The target is large ribosomal subunit protein bL21, from the Terrabacteria group: MFAIIETGGKQILVKEGQTIFIEKIEGQEGSTVKFDKVLLVGEKIGKPYLEKAYVEGVIQKQGKSKKIIVYRHNAKSTHKRKLGHRQPYTRVEVKKIVG

The starting minibinder is: DEEERKIILKILSELAKKIMAAQDEFKKKNKKPRNVQLERRKNKKGEYEFVIGADEDADEDFKKDLHKILEDVKRELKKRGIKRVKKIVVIYD

Predicted starting complex, target first:
């Protein structure tokens, strides 16, 4: 059974037991989080949200990753280099889908 | 517009089912299972992008299956005339 949650301006498809990487949310590693913006559970589709549905997970890690490569031209213009921007993320284990 | 929204969500759900079925097949073969995540994003024009995030060191046959599934979904969207899904990509990390 799948759900679609909305967090960080994105819709993420989740299944119980899955590890997902989402836009950073506040919380300590090991704490429980609740996602109440749920667009779909199984065959049920919200309008846009299923108000009685939610997804619970456990925060596994707060980290940063490189998501954007930016080309920067030096004044000499004959050299190119990439600048990585580390983006905050939260790794979550999906524990329960209710809806 | 509302009907198209529901159709897009259904296609996204079916895409997830196909991806997870492929992943489960590789787990059964005692091959290194890999994390895969499917998300939908919306660009500034209100157009959707489907993004499949997968491990860079995933099995090459699994990567091949992902791209075939993705191409099948592209054909389905084209067949249905759905233009609001602008991009479907796999990102390896």
């Amino acid at each position: 059974m799948f759900a679609i949650i909305e967090t960080g301006g994105k819709q993420i498809l989740v299944k119980e037991g899955q590890t997902i990487f989402i836009e950073k949310i506040e919380g300590q590693e090991g704490s429980t989080v609740k996602f109440d913006k749920v667009l779909l559970v199984g065959e049920k589709i919200g309008k846009p949200y299923l108000e009685k549905a939610y997804v619970e997970g456990v925060i596994q890690k707060q980290g940063k990753s490189k998501k954007i490569i930016v080309y920067r031209h030096n004044a000499k213009s004959t050299h190119k280099r990439k600048l990585g921007h580390r983006q905050p993320y939260t790794r979550v284990e999906v524990k329960k889908i209710v809806g | 517009d509302e009907e198209e929204r529901k159709i897009i969500l259904k296609i996204l759900s079916e895409l997830a089912k196909k991806i997870m079925a492929a992943q489960d097949e590789f787990k059964k073969k005692n091959k290194k299972p890999r994390n895969v995540q499917l998300e939908r994003r919306k660009n500034k024009k209100g157009e959707y992008e489907f993004v499949i995030g997968a491990d860079e060191d995933a099995d090459e046959d699994f990567k091949k299956d992902l791209h075939k599934i993705l191409e099948d979904v592209k054909r389905e969207l084209k067949k249905r005339g759905i233009k609001r899904v602008k991009k479907i990509v796999v990102i390896y990390d």

The binder's first strand pairs with the target strand carrying Gln11 and Leu13, while its first helix lies against target Phe2, Leu13 and the loop around Ile45. Every structure here, and every gain, loss or tie, is computed rather than measured. Mutations are always in the binder, and each candidate is compared with the working design, the best so far.

## Candidate 1

Problem: Helix residue Arg5 hydrogen-bonds to the target's Gly46 backbone, and strand residue Leu38 pairs with and rests against target Leu13. Is methionine in place of Arg5, with phenylalanine in place of Leu38, predicted to harm or help the complex?

Solution: It is very harmful, leaving no reliable pose. A lost hydrogen bond or a crowded strand could be responsible.

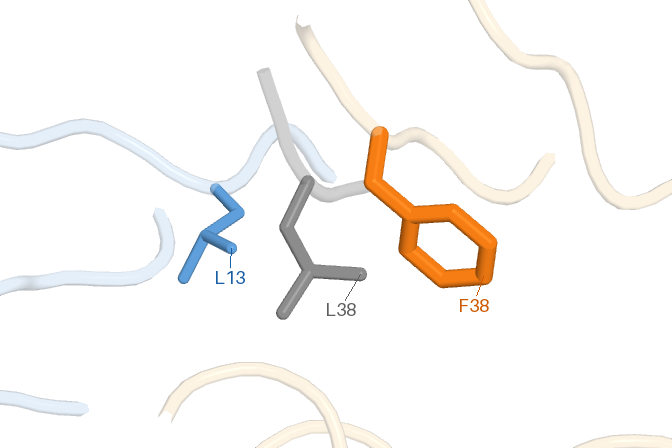
Phenylalanine in place of Leu38 near target Leu13, with the old side chain gray, the new orange and target residues blue. In every panel, a dashed line is a polar contact in that particular model; some don't hold up in repeat predictions, and the text doesn't count them.

## Candidate 2

Problem: On the first strand, Gln37 touches target Ile12 and Ile20 and hydrogen-bonds to the Phe21 backbone, while Arg41 meets target Lys10. With arginine in place of Gln37 and glutamate in place of Arg41, is the predicted effect on affinity positive, negative or null?

Solution: Strongly negative, with no dependable pose. Glutamate should complement lysine, so arginine among hydrophobic neighbors is a plausible but unproven culprit.

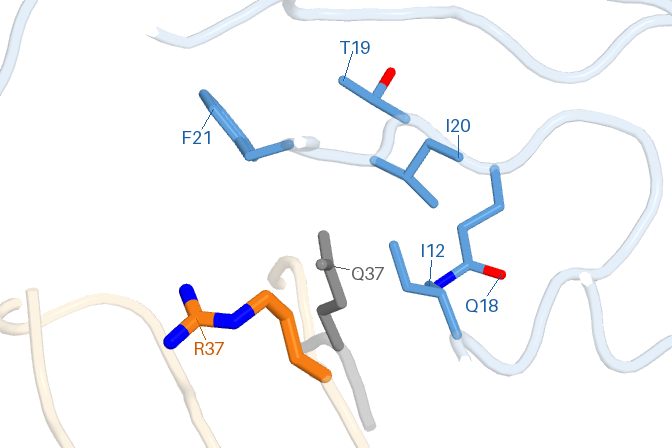
Arginine in place of Gln37, overlaid on the earlier pose, near target Ile12, Ile20 and Phe21.

## Candidate 3

Problem: Helix residue Ala16 nestles against target Phe2 and Leu13. Would serine in place of Ala16 change predicted binding?

Solution: Yes, it weakens it. Both contacts remain, but a hydroxyl probably suits this greasy patch poorly.

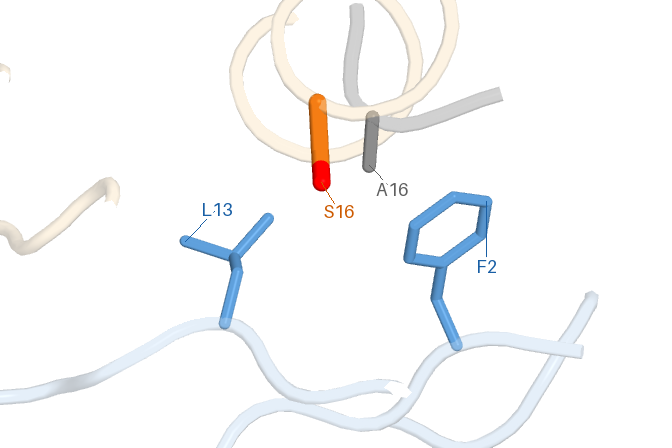
Serine in place of Ala16, beside target Phe2 and Leu13.

## Candidate 4

Problem: Arg41 lies against the target's like-charged Lys10. Does histidine in place of Arg41 enhance predicted binding?

Solution: No, binding is essentially unaltered. Histidine keeps the contact without the charge pairing, suggesting that repulsion costs little here.

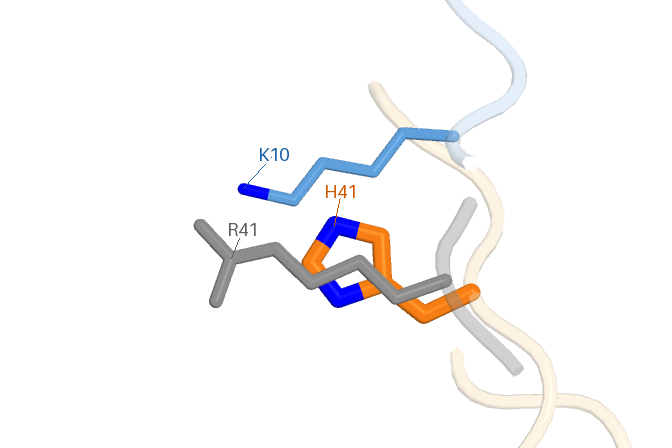
Histidine in place of Arg41, beside target Lys10.

## Candidate 5

Problem: Arg5 bonds to target Gly46, and the binder's Lys10, on the same helix, touches target Ile45. Does valine in place of Arg5, with tryptophan in place of Lys10, help or hurt predicted binding?

Solution: It hurts. Neither new residue holds a steady contact, and binder Lys17 loses its salt bridge to target Glu43. The helix seems to loosen from the loop.

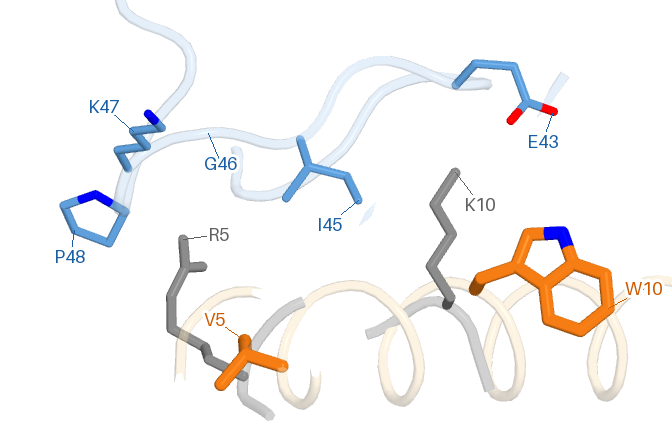
Valine in place of Arg5 and tryptophan in place of Lys10, near target Ile45 and Gly46.

## Candidate 6

Problem: Helix residue Lys6 touches target Ile45, close to the positive Lys47. True or false: arginine in place of Lys6 would favor predicted binding.

Solution: False; binding is about the same. Arginine still reaches Ile45, and escaping Lys47 brings no evident benefit.

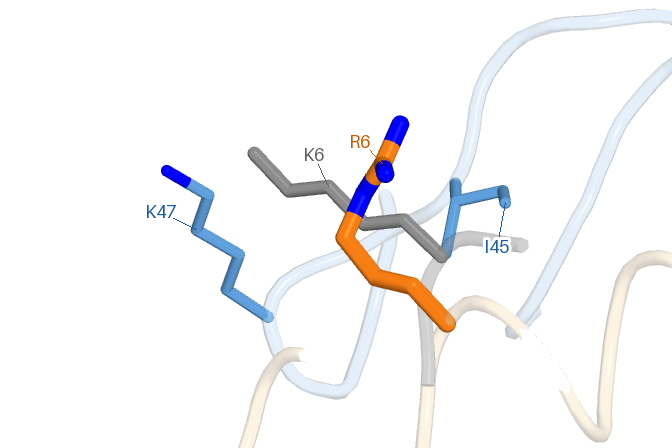
Arginine in place of Lys6, near target Ile45 and Lys47.

## Candidate 7

Problem: Strand residue Arg40 meets target Gln11 through backbone pairing, another hydrogen bond and packing. Is methionine in place of Arg40 predicted to be harmful or helpful?

Solution: Very helpful, and this becomes the working design. Methionine gives up the extra hydrogen bond but keeps the pairing and packing. The pose shifts, bringing binder Met20 against target Lys15, and binder Gln37 and Glu39 against target Ile68. An uncharged, flexible side chain may let the partners settle together better.

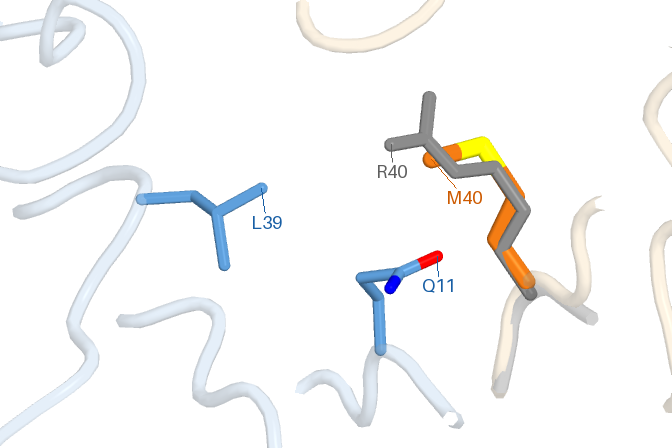
Methionine in place of Arg40, near target Gln11 and Leu39.

## Candidate 8

Problem: In the shifted pose, Lys6 still touches target Ile45. Is the computed effect of arginine in place of Lys6 now positive, negative or null?

Solution: Null. The contact persists, probably because either residue offers a stretch of hydrocarbon.

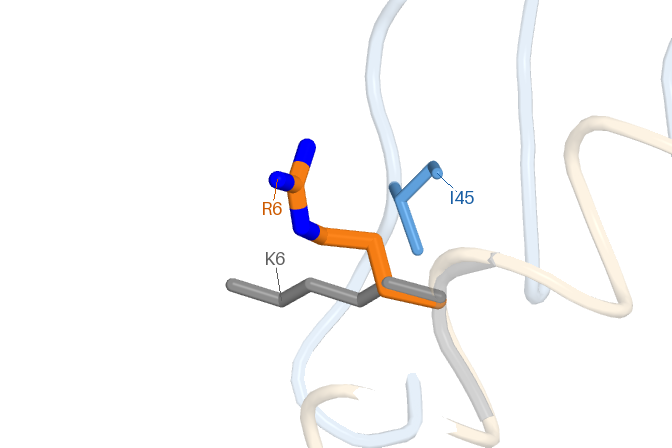
Arginine in place of Lys6, beside target Ile45.

## Candidate 9

Problem: The binder's Lys10 also leans on target Ile45. Would arginine in place of Lys10 alter predicted binding?

Solution: Essentially no. Arginine preserves the charge and the contact, and binder Leu9 joins it on Ile45 without apparent gain.

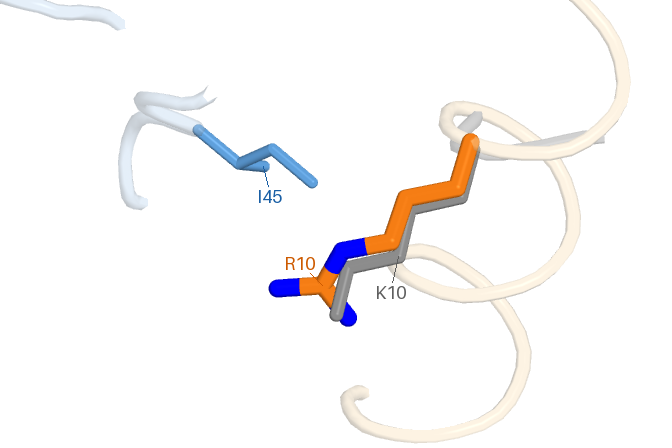
Arginine in place of Lys10, beside target Ile45.

## Candidate 10

Problem: Glu49, on the second strand, hydrogen-bonds to target Tyr71 and touches His73. Asp93, on the third, forms a salt bridge with target Lys66 and hydrogen-bonds to the Lys67 backbone. Does leucine in place of Glu49, with asparagine in place of Asp93, enhance predicted binding?

Solution: No, it reduces binding. Both positions lose steady contact, and binder Val51 leaves target Tyr71. This basic region probably prefers acidic partners, though the mutations are not tested separately.

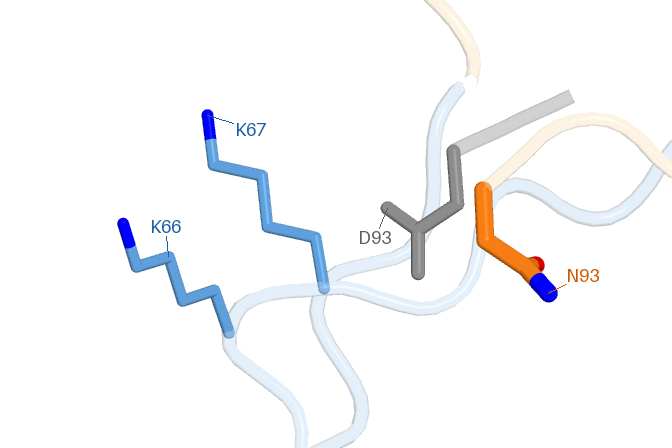
Asparagine in place of Asp93, near target Lys66 and Lys67.

## Candidate 11

Problem: Leu38 pairs with and packs against target Leu13. Arg41 now sits near the target's positive Lys10 and Arg72, hydrogen-bonding to the Ile68 and Tyr71 backbones. Does valine in place of Leu38, with histidine in place of Arg41, help or hurt predicted binding?

Solution: It helps, and both mutations enter the working design. Valine keeps only the backbone pairing, while histidine rests on target Lys10 and Arg72. Binder Arg5 gains target Pro48, and binder Leu9 gains target Ile4 and Leu39. Valine's preference for strands and reduced repulsion may both contribute; histidine alone was neutral, but in the earlier pose.

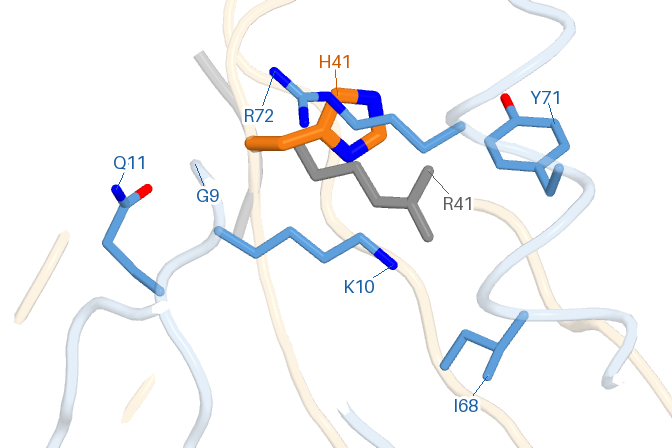
Histidine in place of Arg41, near target Lys10, Ile68, Tyr71 and Arg72.

## Candidate 12

Problem: On the helix, Lys6 touches target Ile45 and Leu12 touches target Leu13. True or false: arginine in place of Lys6, with phenylalanine in place of Leu12, would favor predicted binding.

Solution: False; it disfavors binding. Arginine keeps Ile45, but phenylalanine moves to target Ile4, which binder Leu9 loses. Since arginine was neutral in earlier designs, the bulky ring is the likelier cause.

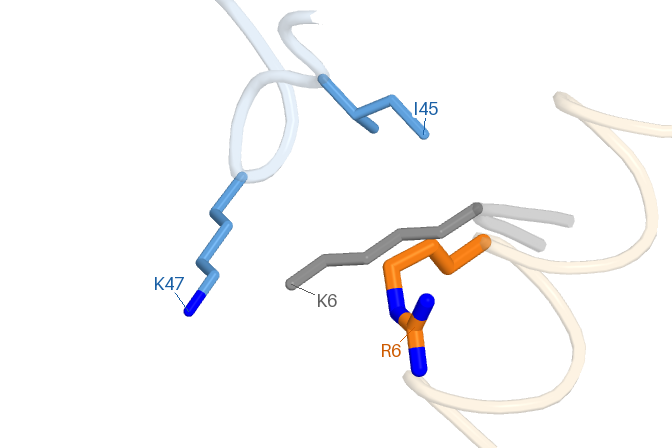
Arginine in place of Lys6, near target Ile45 and Lys47.

## Candidate 13

Problem: The binder's Lys10 remains against target Ile45. Is arginine in place of Lys10 predicted to harm or help this working design?

Solution: Neither; it is roughly neutral. The contact survives, so the two long, positive residues appear interchangeable.

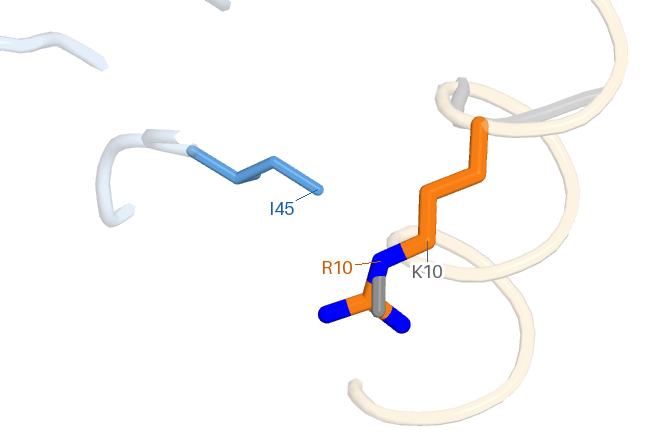
Arginine in place of Lys10, beside target Ile45.

## Candidate 14

Problem: Strand residue Glu39 forms a salt bridge with target Lys10 and touches Ile12 and Ile68. Is the effect of tyrosine in place of Glu39 on predicted affinity positive, negative or null?

Solution: Strongly negative. Tyrosine touches target Lys10 and Ile12, but the salt bridge is gone, the pose shifts, and binder positions 37 and 39 both lose target Ile68. Glutamate's charge probably anchors this arrangement.

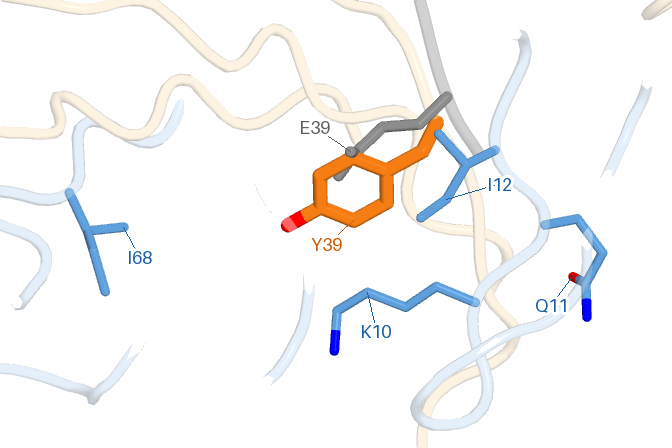
Tyrosine in place of Glu39, near target Lys10, Ile12 and Ile68.

## Candidate 15

Problem: Val38 pairs with target Leu13 through its backbone. Would methionine in place of Val38 change predicted binding?

Solution: Yes, it weakens it. Methionine keeps the pairing and packs against Leu13, but binder Leu12 loses that partner. A longer side chain seems to compete with the helix for space.

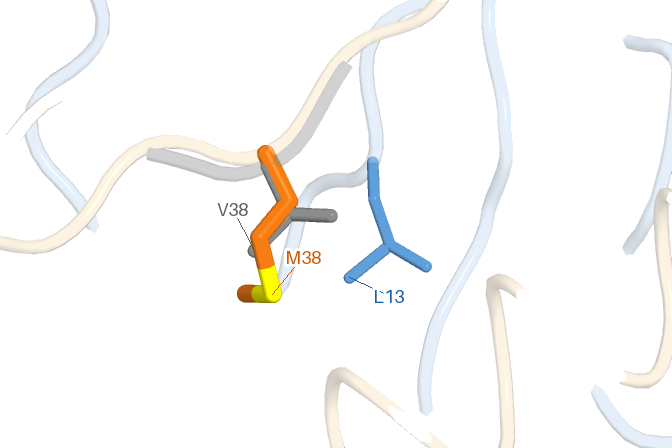
Methionine in place of Val38, beside target Leu13.

## Candidate 16

Problem: Lys42, on the first strand, only grazes target Arg72. Does leucine in place of Lys42 enhance predicted binding?

Solution: No, it reduces binding. Leucine makes no lasting contact, and so marginal a change at the interface does not explain the loss.

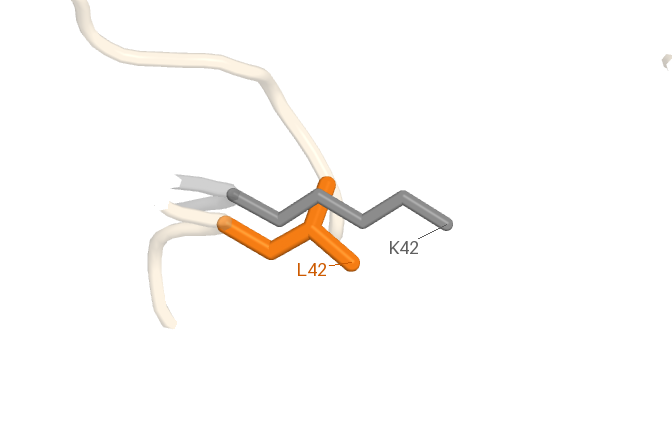
Leucine in place of Lys42, with no target residue close enough to draw.

## Candidate 17

Problem: Val51, on the second strand, fits against target Ile68 and Tyr71. Does tryptophan in place of Val51 help or hurt predicted binding?

Solution: It hurts. Tryptophan meets target Arg72 instead, while binder Gln37 loses Ile68 and binder Glu49 loses its bond to Tyr71. The ring is probably too large for valine's niche.

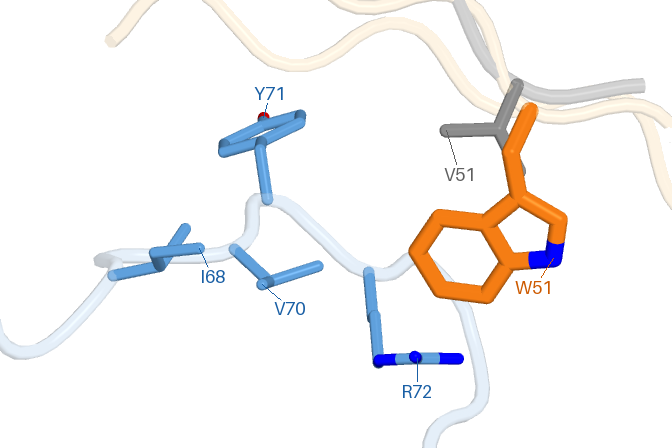
Tryptophan in place of Val51, near target Ile68, Tyr71 and Arg72.

## Candidate 18

Problem: On the helix, Arg5 engages target Gly46 and Pro48, and Leu9 lies against target Ile4 and Leu39. True or false: histidine in place of Arg5, with lysine in place of Leu9, would favor predicted binding.

Solution: False; it strongly disfavors binding. Histidine merely brushes target Gln11. Lysine keeps Leu39 but trades Ile4 for Ile45 and backbone hydrogen bonds to Gly46 and Pro48. These apparently cannot make up for losing both arginine's reach and leucine's hydrophobic fit.

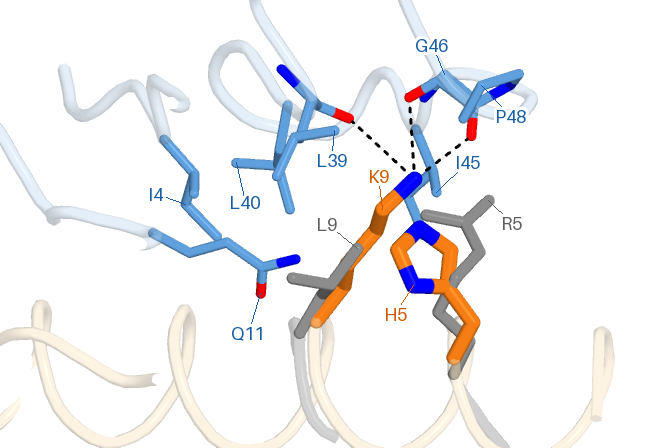
Lysine in place of Leu9 and histidine in place of Arg5, near target Ile4, Gln11, Leu39, Gly46 and Pro48.

## What the target wants

The best design is candidate 11, which carries Val38, Met40 and His41 and is predicted to bind far better than the start: DEEERKIILKILSELAKKIMAAQDEFKKKNKKPRNVQVEMHKNKKGEYEFVIGADEDADEDFKKDLHKILEDVKRELKKRGIKRVKKIVVIYD

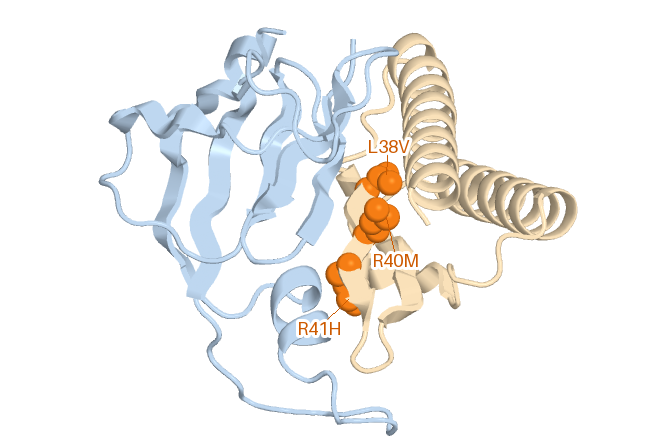
The final complex, with the target pale blue, the binder pale orange and the changed side chains as orange spheres.

The predictions favor a binder strand paired with target Gln11 and Leu13, with compact valine at 38, uncharged methionine at 40 and glutamate at 39 facing target Lys10. Gln37 and His41 flank these, although neither is shown to be essential.

On the binder's helix, they favor nonpolar Leu9, Leu12 and Ala16 against target Phe2, Ile4, Leu13 and Leu39. Arg5 is worth keeping, though it was only ever replaced alongside another residue, and positions 6 and 10 accept lysine or arginine. Against the target's stretch from Lys66 to Tyr71, they favor small Val51 and the acidic pair Glu49 and Asp93.

The changes to avoid are extra bulk at binder positions 38, 51 and probably 12, polar groups in the hydrophobic patch, loss of the interface acids, and leucine at 42.